Fitting a nanobody to a bacterial phosphatase: worked problems in interface chemistry

How does a small binding domain hold a surface that is greasy in the middle and charged around the rim? The site considered here has a short strand of nonpolar residues and an exposed phenylalanine, with arginines, lysine and glutamates close by. A good partner must cover the nonpolar parts without stranding charge against them. The target is a protein tyrosine phosphatase from Flavobacteriaceae, an enzyme of the family that removes phosphate from tyrosine; the binder is a nanobody. Nothing here is measured: the structures are modelled, and every verdict on binding rests on a score predicted for the interface.

Target sequence: MSEQPSKKEFYRLEDFGIKTILNFRRLKDDAKKAKGTQLQLEHLPLKAAEINEKDIITGLQIINTAQKPILIHCWHGSDRTGVMTAAYRIVFENWSKEDAIKEFRRPEFGYHEKWYPNLVDLLNDLDVTKIRDELGL

Starting binder sequence: QVQLQESGGGLVEAGGSLRLSCLGSGLALRFYRMGWFRQAPGKEREFVASISSSDGSTNYADSVKGRFTISRDNAKNTVYLQMSSLKPEDTAVYYCAGVTLSQPLVWGQGTQVTVSS

Modelled complex:
């Protein structure tokens, strides 16, 4: 699906002013390719088919406390990154679930809805009040 | 579908000025940290300037500080690079780029700036 970024890409992100990168890949973190940068590296391994509300809260807590600006990614596949972005829109930016799901379905995310319909279900079922309480919002 | 399109490049004499524009289509640039990179022949693409999506704060490469100004007009979905006091070493293809929470860098096609001595 997506190509893995080069070491040059990590330096360009740092030059761009990104402070933190959160990676959702199950097996690989960014440490080798980000070597030499000052980027803060966070890793939350996720499986697209198994993401639940606790995973969303964990990911949003990392985003909430991280040095900003932050980039979230999974470099291989877009489903995990997309659902977390949608959750961020809903919880931090007060988007409606409808609008966040519409963005998640845009082609640039590459969301595989046929394989992972659970992700839209998860977003629709989020208890936003509970999540905001847990994040101190 | 999502695209950044640069314009405003061209040939200019040393000491001159030029304004580059970067128009977004299929994406709302107000959510993006936007910036400019440049690449001279045979060289690596290098950072020029960036502007934050949140508070409009800017950052510049040392080589362009005081001469270049990045700005944005969210209503027009456009980012600008005002270049002044241009030097031959500013000759390059200039690329608009954007990054947001979840997207890897989005790049434009580039626009050529040539500064003659």
């Amino acid at each position: 699906m997506s190509e893995q970024p080069s070491k040059k890409e990590f330096y360009r992100l740092e030059d761009f002013g990104i402070k933190t990168i959160l990676n959702f890949r199950r097996l690989k973190d960014d440490a080798k390719k980000a070597k030499g940068t000052q980027l803060q590296l966070e890793h939350l391994p996720l499986k697209a088919a198994e993401i639940n509300e606790k995973d969303i809260i964990t990911g949003l807590q990392i985003i909430n406390t991280a040095q900003k600006p932050i980039l979230i990614h999974c470099w291989h596949g877009s489903d995990r990154t997309g659902v977390m972005t949608a959750a961020y829109r809903i919880v931090f930016e007060n988007w409606s679930k409808e609008d966040a799901i519409k963005e998640f379905r845009r082609p640039e995310f590459g969301y595989h809805e046929k394989w992972y319909p659970n992700l839209v279900d998860l977003l629709n079922d989020l208890d936003v009040t509970k999540i905001r309480d847990e994040l101190g919002l | 579908q999502v695209q950044l399109q640069e314009s405003g490049g061209g040939l200019v004499e040393a000491g001159g000025s030029l304004r580059l524009s970067c128009l977004g289509s299929g994406l709302a640039l107000r959510f993006y940290r936007m910036g400019w990179f440049r690449q001279a022949p045979g060289k690596e693409r290098e950072f020029v300037a960036s502007i934050s999506s949140s508070d409009g704060s800017t950052n510049y490469a040392d080589s362009v500080k005081g001469r270049f100004t990045i700005s944005r007009d969210n209503a027009k979905n456009t980012v600008y690079l005002q270049m002044s006091s241009l030097k031959p070493e500013d000759t390059a293809v200039y690329y608009c780029a954007g990054v947001t929470l979840s997207q890897p860098l989005v790049w434009g096609q580039g626009t050529q700036v040539t500064v003659s001595s």

Numbering runs straight along each chain as shown, not by an antibody scheme. In the starting model, the binder's third loop lies along the target's strand: Leu101 packs on Ile70, Ile72, Thr85 and Tyr88 and pairs backbone to backbone with Ile72. Val99 and Leu105 cover the target's Phe16, Arg33 hydrogen-bonds to that residue's backbone, and Glu44 forms a salt bridge with the target's Lys8. Each trial below is compared with the reference, meaning the best design so far.

Trial 1. How does the substitution glycine 35 to aspartate alter the predicted interaction between binder and target? Gly35 sits in the binder's first loop and makes only slight contact with the target's Phe16.

Result: The interaction is predicted to be greatly diminished, so the reference keeps Gly35. The model finds no trustworthy placement for Asp35. Glycine has no side chain, so the added size, the added charge or both may be at fault beside Phe16.

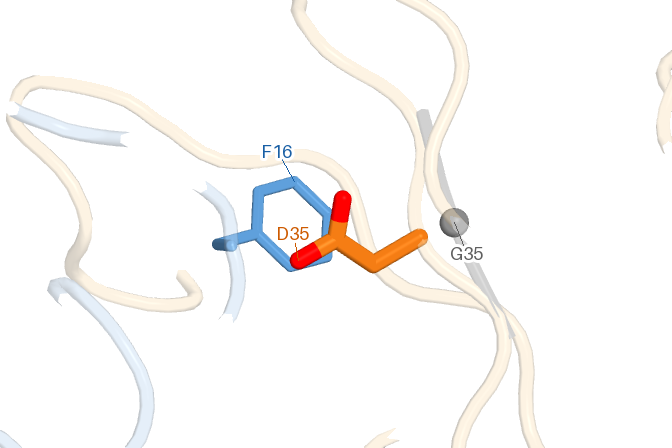
Close-up of glycine 35 to aspartate, laid onto the earlier design's pose, with the old side chain gray, the new one orange and the target's Phe16 blue. Throughout, dashed lines are the polar contacts of just the one model drawn; the text follows the consensus of the predictions, so the two can differ.

Trial 2. Is the variant with phenylalanine 31 to leucine and leucine 101 to isoleucine a worse predicted binder than the reference? Phe31, in the first loop, packs on the target's Trp95; Leu101 has the strand contacts described above.

Result: No, it is predicted to be better, and both substitutions enter the reference. Leu31 has no steady contact with the target. Ile101 keeps the backbone pairing with Ile72 and the packing on Ile70, Ile72 and Tyr88, gaining Ile63 and giving up Thr85. Isoleucine is as nonpolar as leucine, which probably suits this strand, but the two changes came together and the gain cannot be assigned to either.

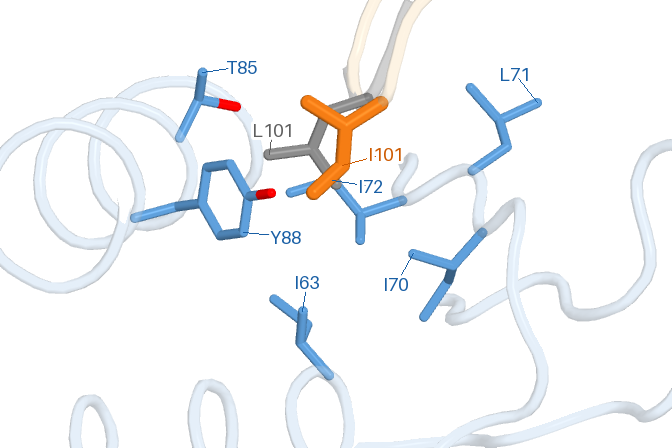
Close-up of leucine 101 to isoleucine, with the target's Ile63, Ile70, Leu71, Ile72, Thr85 and Tyr88.

Trial 3. What does isoleucine 101 to proline do to the predicted strength of the complex? Ile101 now packs on the target's Ile63, Ile70, Ile72 and Tyr88 and pairs with the backbone of Ile72.

Result: It is expected to weaken it severely; Ile101 stays. The whole pose shifts. Pro101 packs on the target's Phe109 and its backbone bonds to His73 and Ser78, while the binder's Ser102 loses Thr85 and Leu105 loses Phe16. The likely cause is the loss of nonpolar packing and pairing along the strand.

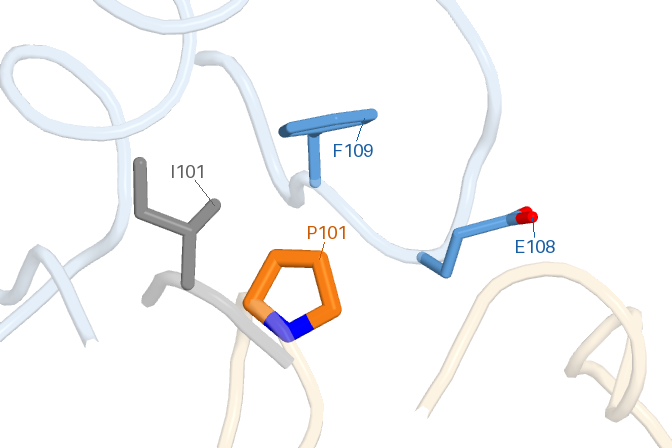
Close-up of isoleucine 101 to proline, the old binder laid onto the new pose, with the target's Glu108 and Phe109.

Trial 4. Does glutamine 103 to arginine make this binder stickier to the target, by prediction? Gln103, in the third loop, lightly touches the target's Leu71 and Phe109.

Result: No, it is predicted to be about equally sticky, and the reference keeps Gln103. Arg103 packs on the target's Glu108 instead. The opposite charges should be compatible, but any benefit seems only to offset what is given up.

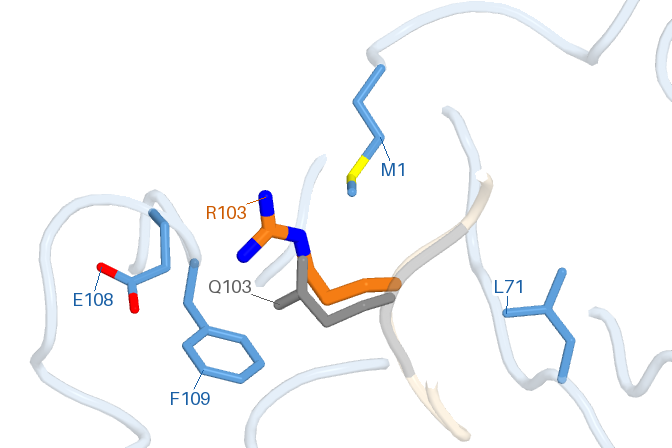
Close-up of glutamine 103 to arginine, with the target's Met1, Leu71, Glu108 and Phe109.

Trial 5. How does arginine 33 to proline alter the predicted interaction? Arg33, in the first loop, packs on the target's Phe16.

Result: The interaction is predicted to be greatly diminished, and Arg33 is retained. Pro33 only grazes Phe16 and Ile18, and the pose moves. The binder's Ser50, Asn59 and Val99 pick up contacts with the target's Phe16, Asp15 and Leu13, but Ile101 loses its packing on Ile70 and its pairing with Ile72. Proline's smaller, uncharged side chain probably cannot replace arginine's long one here.

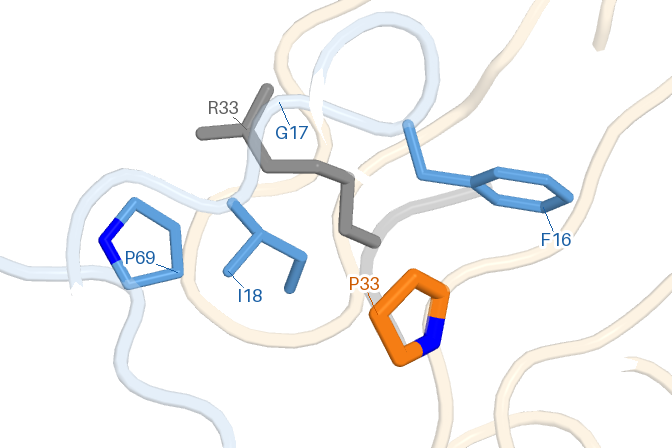
Close-up of arginine 33 to proline, with the target's Phe16, Gly17, Ile18 and Pro69.

Trial 6. Is the isoleucine 101 to tyrosine variant a worse predicted binder than the reference? Ile101 still has its nonpolar contacts and backbone pairing on the target's strand.

Result: Yes, it is predicted to be worse, so Ile101 remains. Tyr101 packs on the target's Ile72, Thr81, Gly82, Thr85 and Phe109, but the pairing with Ile72 is gone, as are the contacts between the binder's Ser102 and Thr85. Tyrosine is bulkier and more polar than isoleucine, and probably fits less well against the strand.

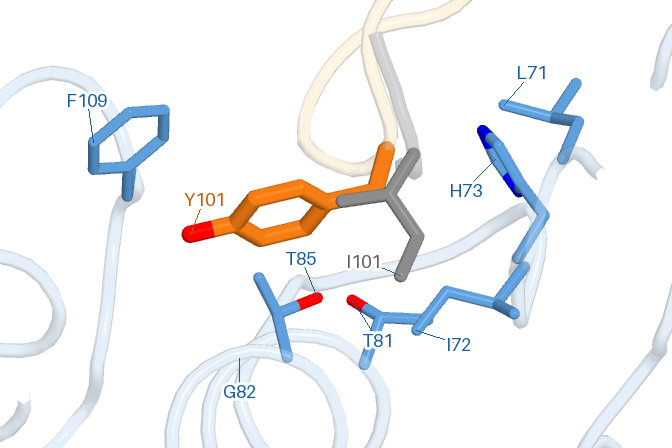
Close-up of isoleucine 101 to tyrosine, the old binder laid onto the new pose, with the target's Leu71, Ile72, His73, Thr81, Gly82, Thr85 and Phe109.

Trial 7. What does threonine 100 to leucine do to the predicted strength of the complex? Thr100, next to Ile101 in the third loop, makes slight contact with the target's Ile70 and Leu71.

Result: It is expected to weaken it severely, and Thr100 is kept. No reliable placement emerges for Leu100. Its neighbors on the target are nonpolar, so greasiness alone is evidently not enough; the larger side chain may be poorly accommodated.

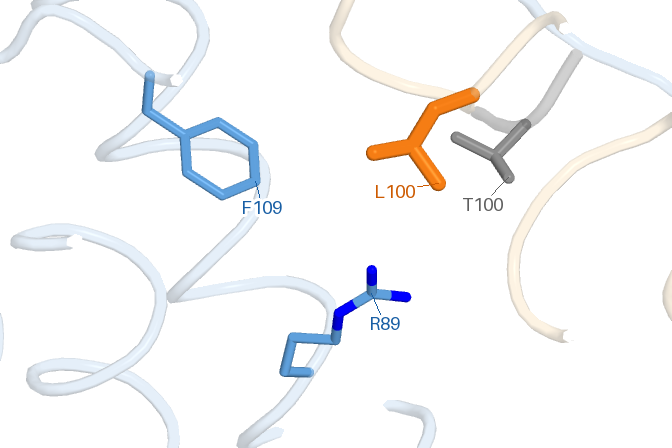
Close-up of threonine 100 to leucine, with the target's Arg89 and Phe109.

Trial 8. Does threonine 100 to serine make this binder stickier to the target, by prediction? The starting point is the same light touch on the target's Ile70 and Leu71.

Result: Yes, it is predicted to be stickier, and Ser100 joins the reference. Its own contacts are as slight as before. Elsewhere the binder's Leu31 now packs on the target's Trp95, while Ser102 loses its hydrogen bond to Thr85. Serine is smaller than threonine, which may ease the fit, though the contacts do not really explain the gain.

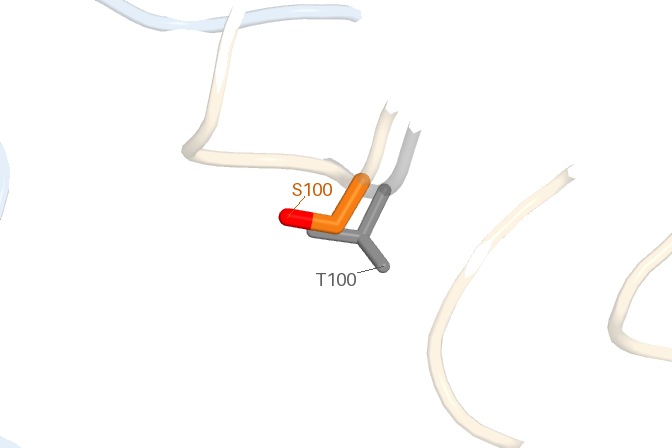
Close-up of threonine 100 to serine, with no target residue close enough to be drawn.

Trial 9. How does leucine 105 to phenylalanine alter the predicted interaction? Leu105, late in the third loop, packs on the target's Arg12, Leu13 and Phe16.

Result: The interaction is predicted to be greatly enhanced, and Phe105 enters the reference. It keeps all three contacts and adds the target's Glu9. The binder's Ser50 also gains packing on Phe16 and a hydrogen bond to its backbone, and Val99 reaches Leu13. The larger aromatic side chain probably covers this partly nonpolar patch more fully.

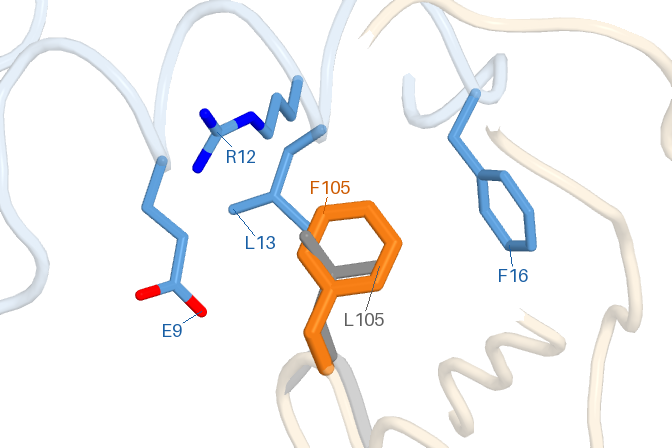
Close-up of leucine 105 to phenylalanine, with the target's Glu9, Arg12, Leu13 and Phe16.

Trial 10. Is the glycine 35 to leucine variant a worse predicted binder than the reference? Gly35 still lies lightly against the target's Phe16.

Result: Yes, far worse by prediction, so Gly35 stays. Again the model offers no dependable placement. Leucine brings size without charge, which suggests that bulk alone is enough to cause trouble here.

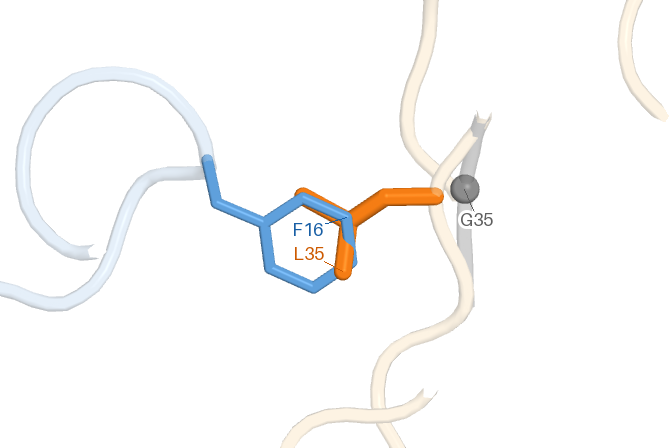
Close-up of glycine 35 to leucine, laid onto the earlier design's pose, with the target's Phe16.

Trial 11. What do glycine 35 to leucine and serine 50 to histidine, made together, do to the predicted strength of the complex? Gly35 grazes the target's Phe16; Ser50, in the second loop, packs on Phe16 and hydrogen-bonds to its backbone.

Result: They are expected to weaken it severely, and neither is adopted. No credible pose is found for either new residue. Leu35 fares as badly alone, so histidine 50 does not rescue it, and its own effect stays unknown.

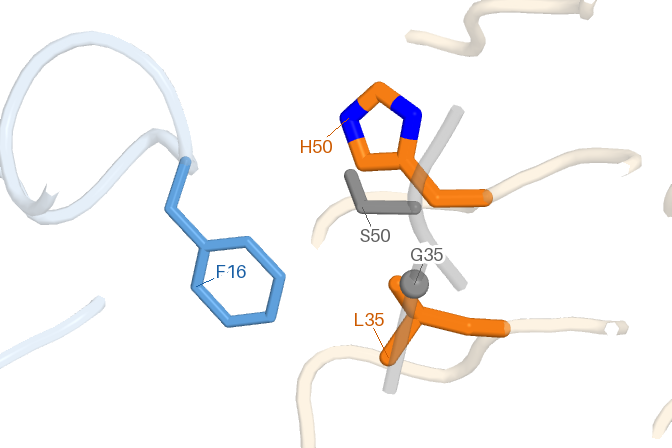
Close-up of serine 50 to histidine and glycine 35 to leucine, with the target's Phe16.

Trial 12. Does glycine 26 to glutamate make this binder stickier to the target, by prediction? Gly26, in the first loop, uses its backbone to hydrogen-bond to the target's Arg106.

Result: No, about equally sticky by prediction, and Gly26 is retained. Glu26 only brushes Arg106, while the binder's Ser102 gains packing on Phe109. The attraction of opposite charges may make up for the lost backbone bond.

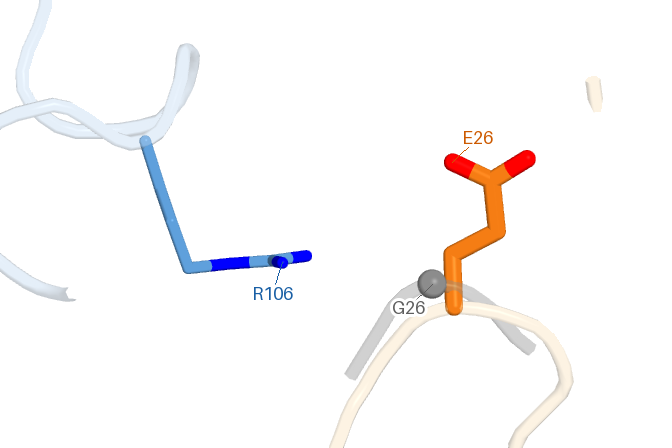
Close-up of glycine 26 to glutamate, with the target's Arg106.

Trial 13. How does isoleucine 101 to threonine alter the predicted interaction? In the current reference, Ile101 packs on the target's Ile70, Ile72 and Tyr88 and pairs with the backbone of Ile72.

Result: The interaction is predicted to be diminished, so Ile101 holds its place. Thr101 keeps the backbone pairing but none of the packing. The binder's Glu44 gains packing on Lys8, while Gly26 loses Arg106 and Arg33 loses Pro69. Threonine is more polar, so pairing without a greasy side chain is probably not enough.

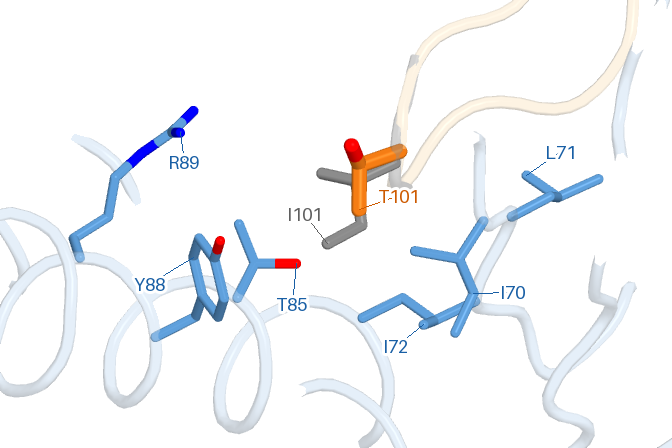
Close-up of isoleucine 101 to threonine, with the target's Ile70, Leu71, Ile72, Thr85, Tyr88 and Arg89.

Trial 14. Is the methionine 34 to histidine variant a worse predicted binder than the reference? Met34, in the first loop, has only a faint contact with the target's Phe16.

Result: Yes, it is predicted to be worse, and Met34 stays. His34 touches Phe16 just as faintly. Around it, the binder's Leu27 gains Arg106 and Glu108, Arg30 comes near the like-charged Arg89, and contacts from Gly26, Arg33 and Val99 to Arg106, Pro69 and Leu13 are lost. These shifts do not single out a cause.

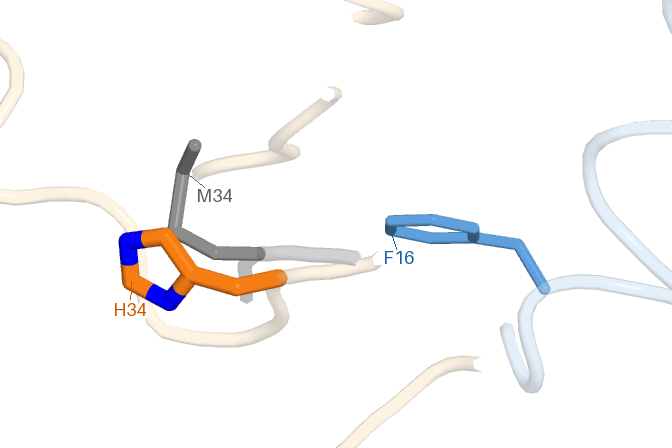
Close-up of methionine 34 to histidine, with the target's Phe16.

Trial 15. What does glutamine 103 to phenylalanine do to the predicted strength of the complex? Gln103 still lies lightly on the target's Leu71 and Phe109.

Result: It is expected to weaken it, and Gln103 is kept. Yet Phe103 packs on the target's Glu3, Gln4, Pro5, Glu9, Leu13 and Leu71 and pairs with the backbone of Ile72. Meanwhile the binder's Arg33 loses Pro69, and Val99 loses Leu13 and Ile18. The contacts do not settle why the balance is unfavorable.

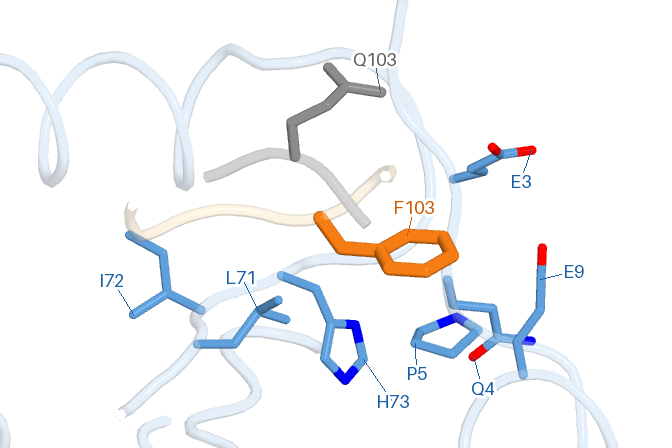
Close-up of glutamine 103 to phenylalanine, with the target's Glu3, Gln4, Pro5, Glu9, Leu71, Ile72 and His73.

Trial 16. Does isoleucine 101 to aspartate make this binder stickier to the target, by prediction? Ile101 has the same packing and pairing as in trial 13.

Result: No, far less sticky by prediction, and Ile101 remains. The model gives no trustworthy placement for Asp101. A negative charge is probably a poor match for the nonpolar strand.

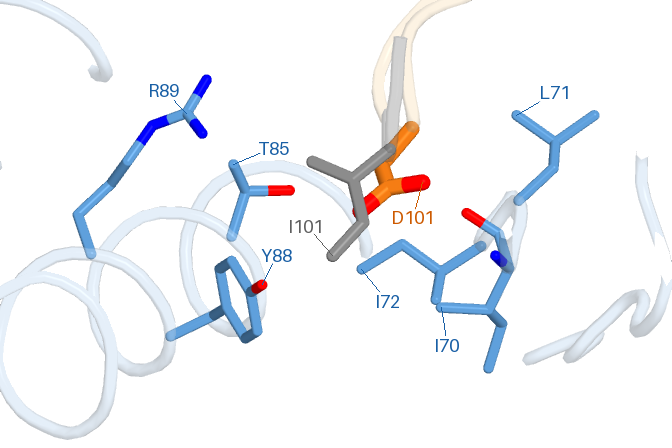
Close-up of isoleucine 101 to aspartate, laid onto the earlier design's pose, with the target's Ile70, Leu71, Ile72, Thr85, Tyr88 and Arg89.

The best design overall is the reference set in trial 9. It carries Leu31, Ser100, Ile101 and Phe105, and is predicted to bind far more strongly than the start.

Final binder sequence: QVQLQESGGGLVEAGGSLRLSCLGSGLALRLYRMGWFRQAPGKEREFVASISSSDGSTNYADSVKGRFTISRDNAKNTVYLQMSSLKPEDTAVYYCAGVSISQPFVWGQGTQVTVSS

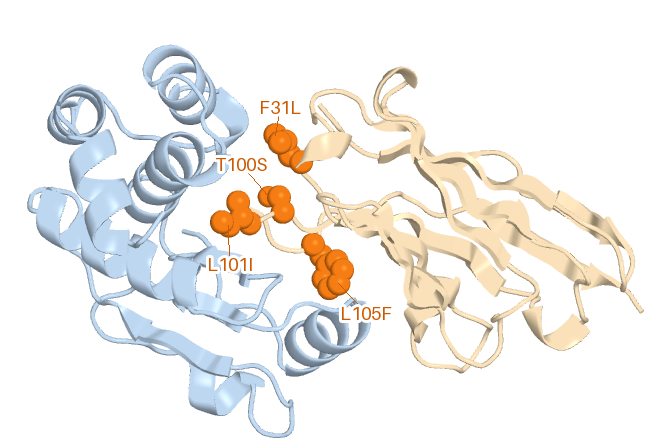
The whole final complex, target pale blue and binder pale orange, with the side chains that differ from the start as orange spheres.

What, then, does this target want from a binder? The predictions favor a nonpolar, aliphatic residue at position 101, lying on the target's Ile70, Ile72 and Tyr88 while its backbone pairs with Ile72. Proline, tyrosine, threonine and aspartate all fare worse there; isoleucine's edge over leucine is unproven, because it arrived together with Leu31. At position 105 they favor a large aromatic side chain over Glu9, Arg12, Leu13 and Phe16 of the target.

Around these anchors, the predictions favor Arg33 over proline against Phe16, a small residue at 100 (serine over threonine, with leucine much worse), and glycine at 35, where both larger side chains fail. Position 103 accepts glutamine or arginine equally but not phenylalanine, a reminder that more contacts need not mean a better predicted complex. Ser50 against Phe16 and Glu44 against Lys8 look useful in the model, but neither has been tested alone. Above all, avoid charge on the nonpolar strand and bulk where the binder sits close to Phe16 at position 35.